# Substitutions in a minibinder against an Rrf2 family regulator

The starting design is a 64-residue minibinder with three helices, and the prediction finds no reliable way to seat it on its target, a bacterial Rrf2 family transcriptional regulator. All structures and binding changes here come from computation, with nothing measured in the lab.

Target sequence: MKVSTKGRYGLRIMVELAVHHGSGPVQVTTIAQNQQLPGKYIHVLVGGLKAAGLVTAVRGPNGGIELAREPRSITPLDVVEALEGRISAADCTLDPALCGRAADCVTRDVWCELAAAMETALRRHTLADLAERIKAGGGAAYVI

Starting binder: GEEEEDRFLEALMMAVLYLKQKVNFSDPDEKRAFQALLARVNELLDAGDYEELQRLADEFRAQQ

Computed backbone of the complex, before any changes:
């Protein structure tokens, strides 16, 4: 699995939006300040999340970014795949044509199992679950 | 291309986040210095000044 800075901080942004769900949109400048990241980088991440239908932009002076659907319907897998693409442990799990031998097919099964395990872990909880844990922990969202 | 830009941005953000982990946010001087760094990075990204961004990324790595 490849979880870059995009996936890591994309998930943090989504959890922050889940924490504020129901309290109105969150401005990009607020997200940038809370995450201590450049606002331009936040715009890049939001662009990918919006393209995947995970967030919407709300125009106007009270506008900002908000979740496009209920936090309980969104998983970390959704976020990582939106920003990183399909999860892979090795190139051959994405393109069987790279695996031209029976022995390679056997070892590809190992990497496919790893990819499946990563997907299972990322699907295990919802953003609602993560947001509730953060609220119970007194705002620990700023730690990751 | 776009893949090269993504790799550059990823490497830059890894360096920024490495520095962020070392910042004592309870010290107002350190906090202010890091926020000024973020503002500068944002300005350079807006301007597309990848030469200066590369210089900053190299400087950040030298502080490791």
């Amino acid at each position: 699995m490849k979880v870059s800075t995009k996936g890591r901080y994309g998930l943090r942004i989504m959890v922050e939006l889940a924490v504020h769900h129901g309290s109105g949109p969150v401005q990009v400048t607020t997200i940038a300040q809370n995450q201590q990241l450049p606002g331009k980088y936040i715009h890049v991440l939001v662009g990918g999340l919006k393209a995947a239908g995970l967030v919407t932009a709300v125009r106007g002076p009270n506008g900002g970014i908000e979740l496009a659907r209920e936090p309980r319907s969104i998983t970390p897998l959704d976020v990582v795949e939106a920003l990183e693409g399909r999860i892979s442990a090795a190139d051959c799990t994405l393109d069987p044509a790279l695996c031209g031998r029976a022995a390679d097919c056997v070892t590809r099964d190992v990497w496919c199992e790893l990819a499946a395990a990563m997907e299972t872990a990322l699907r295990r909880h919802t953003l609602a679950d993560l947001a509730e844990r953060i609220k119970a922990g007194g705002g620990a969202a700023y730690v990751i | 291309g776009e893949e090269e830009e993504d790799r550059f941005l990823e490497a830059l953000m890894m360096a920024v986040l490495y520095l962020k982990q070392k910042v004592n946010f309870s010290d107002p001087d350190e906090k202010r210095a890091f926020q000024a760094l973020l503002a500068r990075v944002n300005e350079l990204l807006d301007a597309g000044d990848y030469e200066e961004l590369q210089r900053l990324a190299d400087e950040f790595r030298a502080q490791q």

Each variant is built on the running best and compared with it. Target residues are always marked as such, and all others belong to the binder.

## L9->M and L38->Y

L9 in helix 1 becomes a flexible methionine, and L38 in helix 2 a bulky tyrosine. Neither leucine has an assignable partner. Predicted binding after these substitutions is weaker. The variant has no dependable pose, so contacts cannot explain the loss.

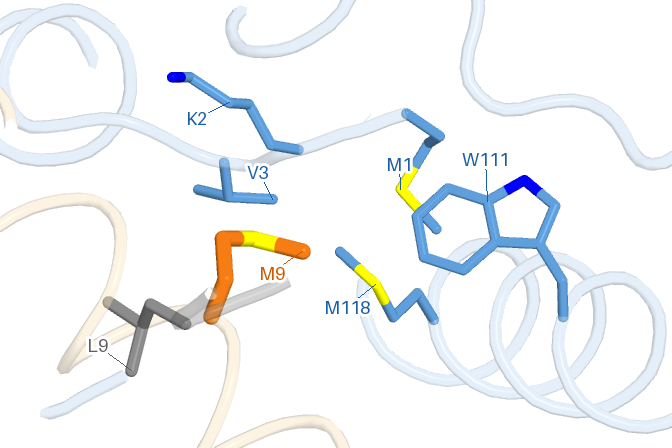
L9->M near target M1, V3 and W111, with the old binder laid onto the new pose, the old side chain gray, the new orange and target residues blue. Here and below, any dashes link polar atoms that lie close in one sampled model; only those that persist from model to model count as bonds in the text.

## L9->M, F25->M and F34->Y

L9->M now accompanies methionine at loop residue F25 and tyrosine at F34 in helix 2, all positions without established contacts. Computationally, this binder compares unfavorably with the running best. Its placement stays uncertain, and no single substitution can be blamed.

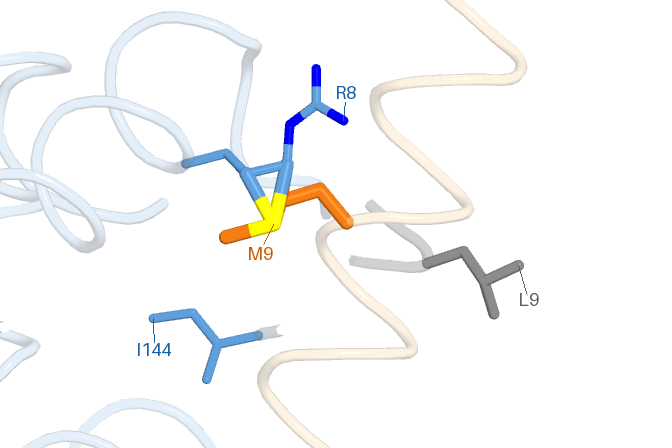
L9->M near target R8 and I144, with the old binder laid onto the new pose.

## E10->R and F34->Y

E10->R reverses a charge in helix 1, while F34->Y adds a hydroxyl. Neither original residue has a known partner. Carrying both, the binder is expected to attach less firmly, again with no trustworthy interface to interpret.

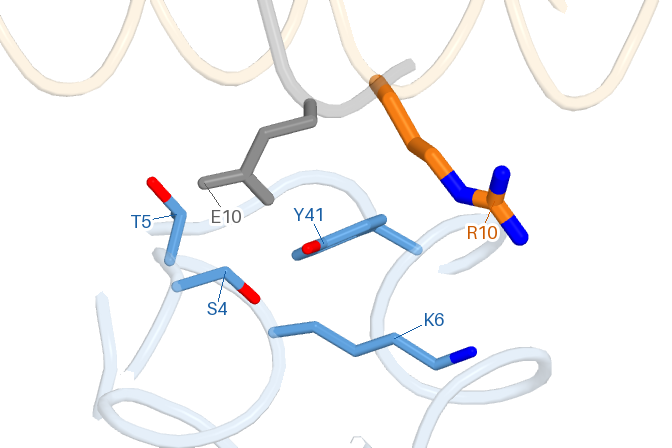
E10->R with target S4, T5, K6 and Y41.

## E10->K, L17->M and L38->Y

Helix 1 receives a lysine and a methionine, and helix 2 a tyrosine, at positions whose contacts are undefined. Together they push predicted binding downward. The pose remains unresolved, and the starting design is still the running best.

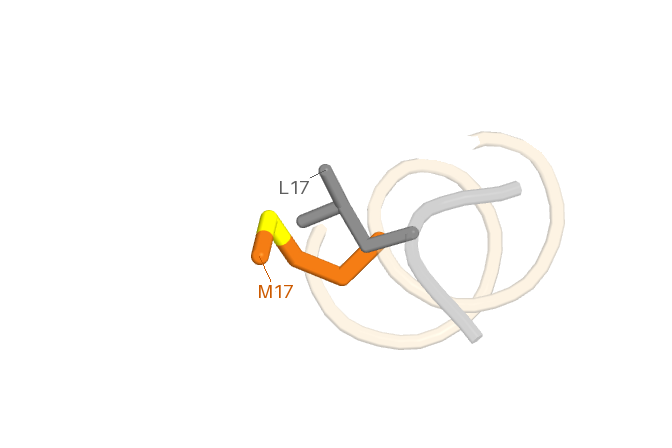
L17->M, with the old binder laid onto the new pose and no target residue close enough to draw.

## L17->D and L45->M

L17 in helix 1 becomes a negatively charged aspartate, and L45 in helix 2 a methionine. Neither leucine has defined contacts. Predicted binding is stronger, and this variant becomes the running best.

The binder now has a credible pose. D17 forms a salt bridge with target R8 and hydrogen-bonds to target Y9 while resting against it. M45 lies against target K40. Aspartate plausibly helps by supplying polar interactions that leucine cannot, while methionine suits the hydrocarbon stem of lysine, but their contributions are not separated.

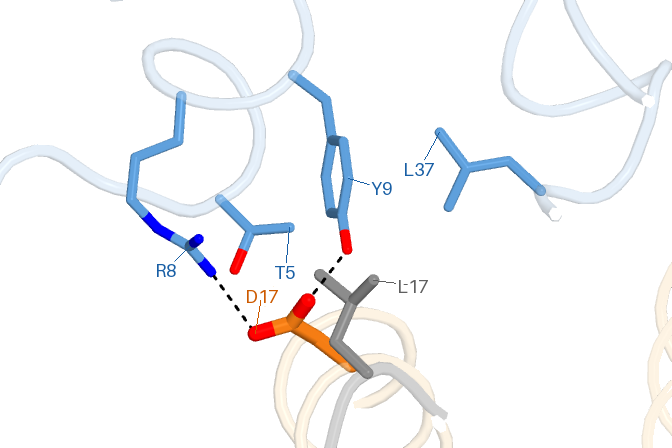
L17->D with target T5, R8, Y9 and L37.

## E10->K, Q35->I and L38->F

E10 sits against target S4 and T5, hydrogen-bonding to the latter's side chain and backbone. In helix 2, Q35 grazes target Q33 and Q36, and L38 nestles against target loop residues Q36, L37 and P38. Computationally, the variant compares very unfavorably with the running best.

The defined pose disappears. Lysine cannot accept hydrogen bonds as glutamate does, and phenylalanine may fit the loop poorly, though neither effect is isolated.

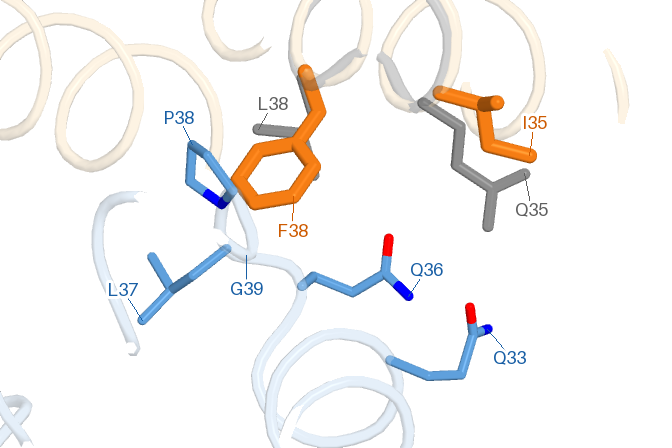
L38->F and Q35->I near target Q33, Q36, L37 and P38, with the variant laid onto the earlier pose.

## M13->F

M13 in helix 1, which lies against target P38 and Y41, becomes phenylalanine. Carrying this substitution, the binder is expected to attach far less firmly, and it can no longer be placed reliably. Both side chains are hydrophobic, so shape probably matters: methionine can bend around the target's rings in ways a rigid ring cannot.

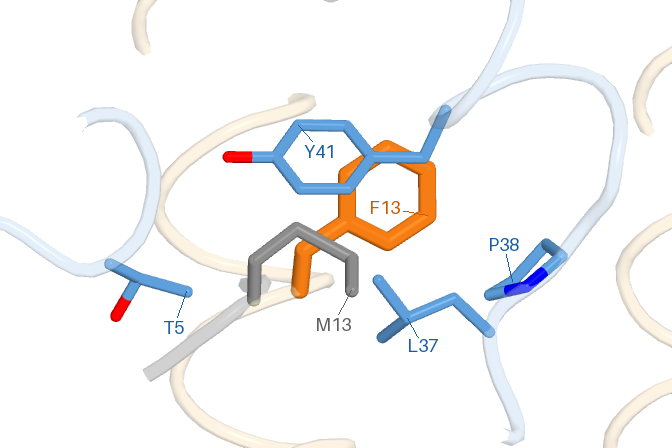
M13->F with target T5, L37, P38 and Y41.

## F60->L

F60 in helix 3, which has no consistent target contact, becomes a smaller leucine. This pushes predicted binding upward, and the substitution is carried forward.

L60 has no regular partner either, but binder Q35 gains a hydrogen bond to target Q36. The benefit is presumably indirect, perhaps through altered packing of the binder's helices.

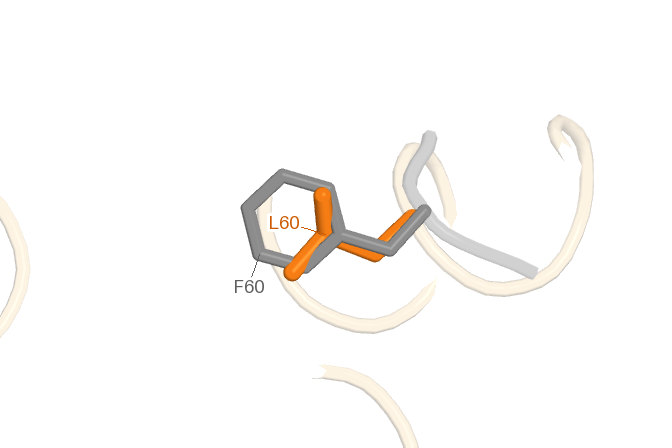
F60->L, with no target residue close enough to draw.

## F25->D and Q35->T

Both original residues meet target Q36, F25 by leaning on it and Q35 through a hydrogen bond. Predicted binding after their replacement is much weaker, and the pose becomes uncertain. Aspartate removes a broad aromatic surface and threonine shortens the polar reach, either of which could loosen the hold on this loop.

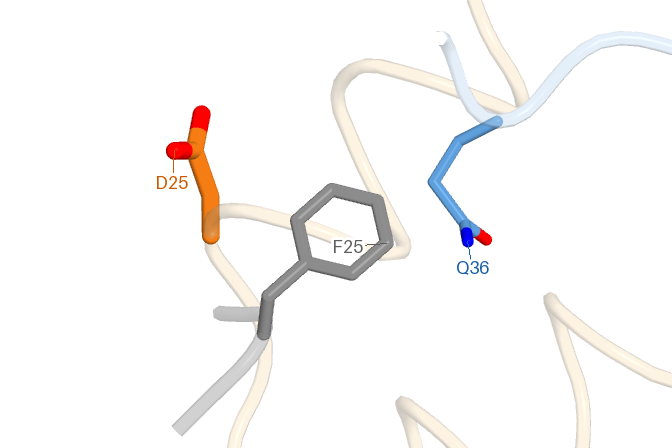
F25->D near target Q36, with the variant laid onto the earlier pose.

## E5->Q, M14->Q and Y18->V

In helix 1, E5 and Y18 have no lasting target contact, and M14 only brushes target K2 and T5. Computationally, the variant compares favorably with the running best and replaces it. Q14 still skims target T5, while Q5 and V18 find no regular partners, so the contacts leave this gain unexplained.

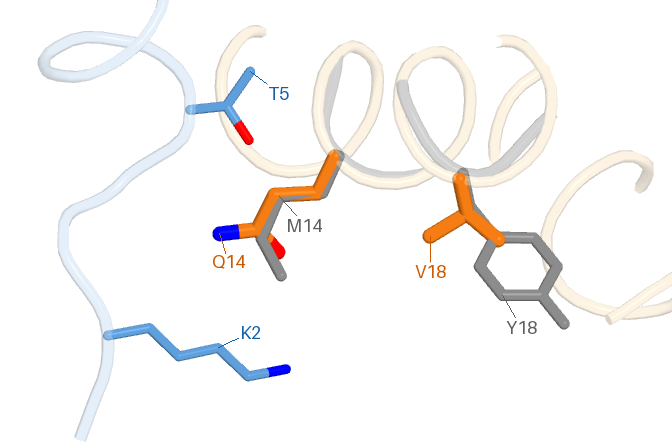
M14->Q and Y18->V with target K2 and T5.

## M13->A and N42->E

M13 rests on target P38 and Y41. N42 in helix 2 sits against target P38 and K40 and hydrogen-bonds to the backbone of target G39 and K40. With alanine and glutamate in their places, the binder is expected to attach far less firmly.

No reliable pose remains. Alanine probably leaves a gap, while glutamate is longer than asparagine and lacks its hydrogen-bond donor. Either could account for the loss.

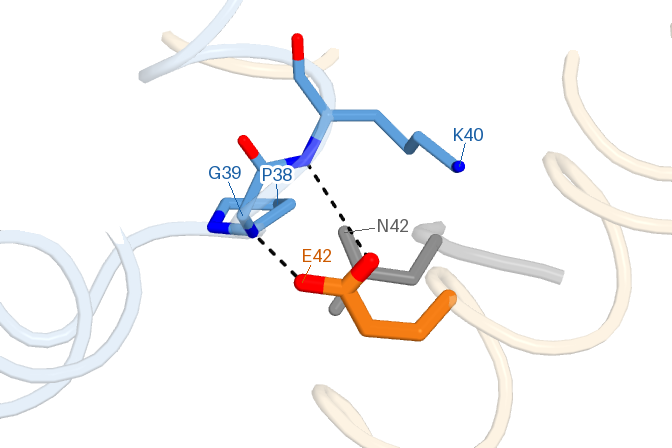
N42->E with target P38, G39 and K40.

## D17->M and Q35->S

D17 pairs with target R8 and hydrogen-bonds to target Y9, while Q35 hydrogen-bonds to target Q36. Substituting methionine and serine pushes predicted binding sharply downward.

M17 still touches target R8 and Y9 but makes neither polar interaction. S35 has no persistent contact, and E10 loses a hydrogen bond to the backbone of target K6. Nonpolar contact seems a poor replacement for these bonds, although both substitutions may contribute.

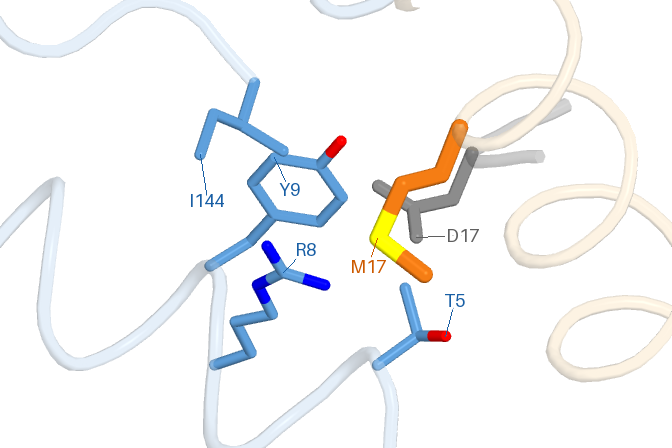
D17->M with target T5, R8, Y9 and I144.

## D6->Q and F25->E

D6 in helix 1 forms a salt bridge with target K6, and F25 lies against target Q36. Predicted binding after these substitutions is much weaker, with no clear placement. Losing the salt bridge may matter, and so may again trading the ring at position 25 for an acid.

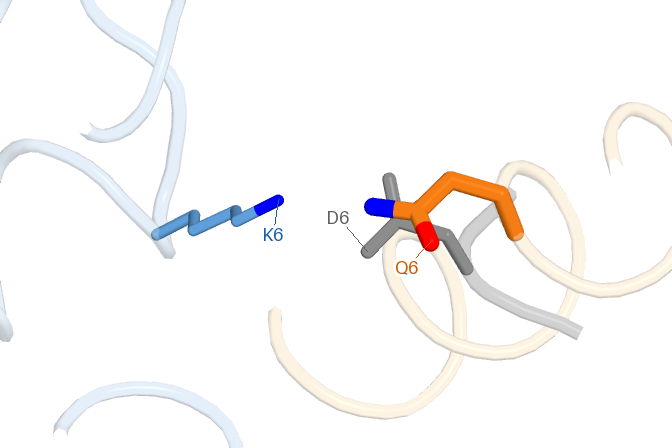
D6->Q near target K6, with the variant laid onto the earlier pose.

## E10->N and M13->F

E10 touches target T5 and hydrogen-bonds to the backbone of target T5 and K6, while M13 meets target P38 and Y41. Computationally, the variant falls far below the running best.

N10 keeps only the bond to target K6. F13 contacts target L37, P38 and Y41, but L9 loses target Y41 and V44, and D17 stops resting on target Y9. The ring may displace helix 1, which would fit the result for M13->F alone, and asparagine's shorter reach may add to the cost.

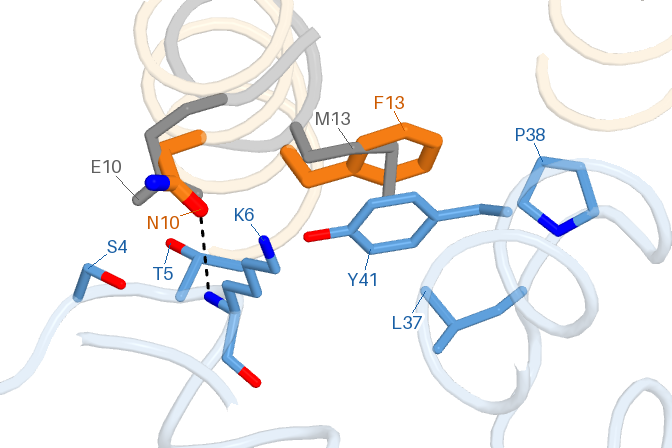
E10->N and M13->F with target T5, K6, L37, P38 and Y41.

## F8->Q and L12->V

F8 and L12 in helix 1, neither in regular contact with the target, become a polar glutamine and a smaller valine. Carrying both, the binder is expected to attach more firmly, and it becomes the running best.

Neither new residue engages the target consistently, so contacts do not explain the gain. E10 even loses its bond to the backbone of target K6, suggesting that this bond is dispensable.

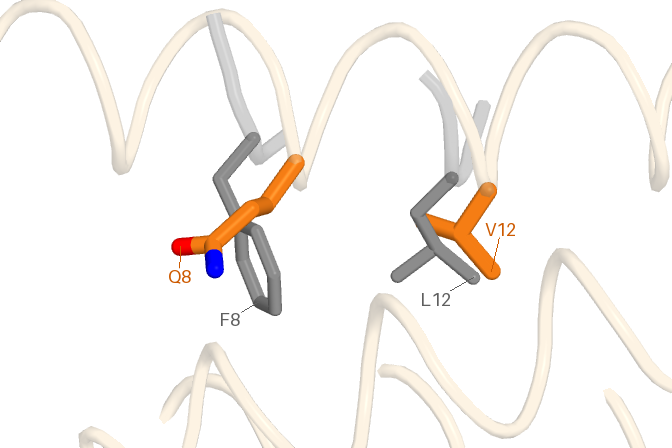
F8->Q and L12->V, with no target residue close enough to draw.

## L38->E

L38, lying against target Q36, L37 and P38, becomes a charged glutamate. This pushes predicted binding steeply downward.

E38 makes no lasting contact. E10 loses its packing and side-chain hydrogen bond with target T5, and K20 its bond to the backbone of target Q35. New contacts (D6 with target V44, E10 with target K6, M45 with target P38) do not compensate. A carboxylate probably suits this largely nonpolar patch badly, unsettling the wider interface.

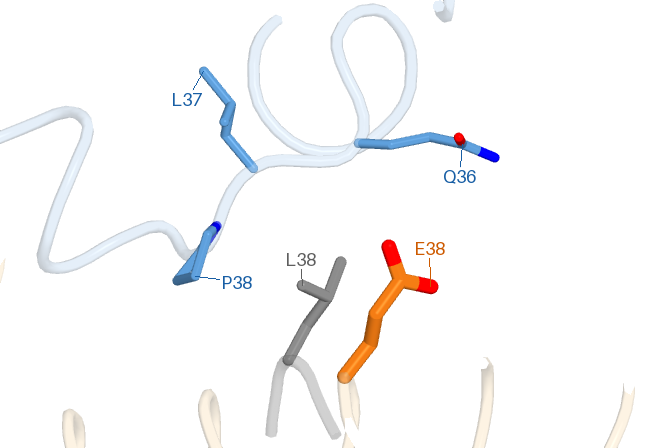
L38->E with target Q36, L37 and P38.

## Q35->L and L38->M

Q35 now only grazes target Q36, while L38 covers target Q36, L37 and P38. Predicted binding with leucine and methionine in their places is weaker.

L35 remains marginal. M38 keeps target L37 and P38 but loses target Q36, and M13 gains contact with target T5. Leucine's branched shape may fit position 38 better, although losing the amide at position 35 could also matter.

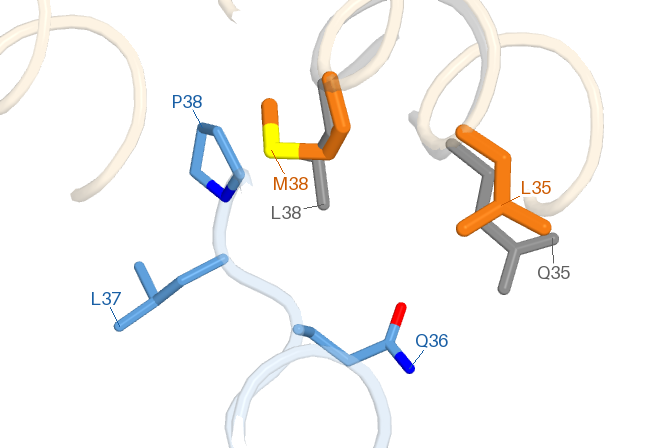
L38->M and Q35->L with target Q36, L37 and P38.

## The final design and what the target wants

The overall best carries E5->Q, F8->Q, L12->V, M14->Q, L17->D, Y18->V, L45->M and F60->L. It is predicted to bind far better than the start, with a confidently modelled interface.

Final binder: GEEEQDRQLEAVMQAVDVLKQKVNFSDPDEKRAFQALLARVNELMDAGDYEELQRLADELRAQQ

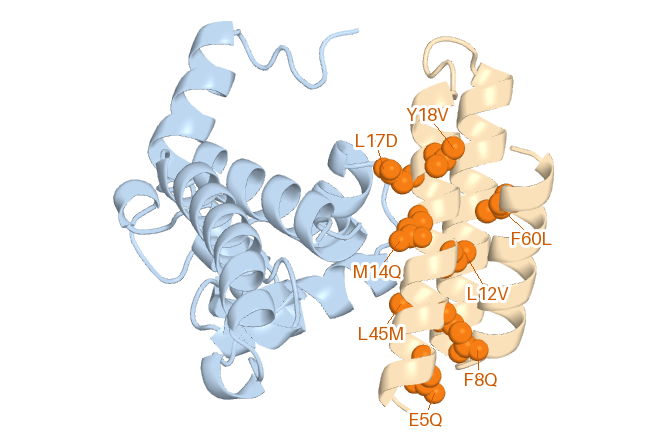
The final complex, with the target pale blue, the binder pale orange and side chains that differ from the start as orange spheres.

Along helix 1, the predictions favor acidic residues flanking a flexible hydrophobic one: E10 hydrogen-bonding to target T5, D17 engaging target R8 and Y9, and M13 fitting against target P38 and Y41. L9 adds nonpolar contact with target Y41. K20 reaches target Q36 and the backbone of target Q35, despite sitting near the like charge of target R12.

Around the target's loop, they favor aromatic F25 on target Q36, leucine at position 38 across target Q36 to P38, and V41 on target P38. The amide of N42 bonds to the backbone of target G39 and K40, M45 covers target K40 and Y41, and D46 forms a salt bridge with target K40.

The clearest things to avoid, each tested alone, are phenylalanine at position 13 and glutamate at position 38. Combined substitutions also argue, less directly, against acids at positions 25 and 42 and against replacing D6, E10, D17 or Q35. Once the interface is in place, the predictions favor preserving it and adjusting positions with little or no target contact, largely by trading bulky hydrophobic side chains for smaller or more polar ones.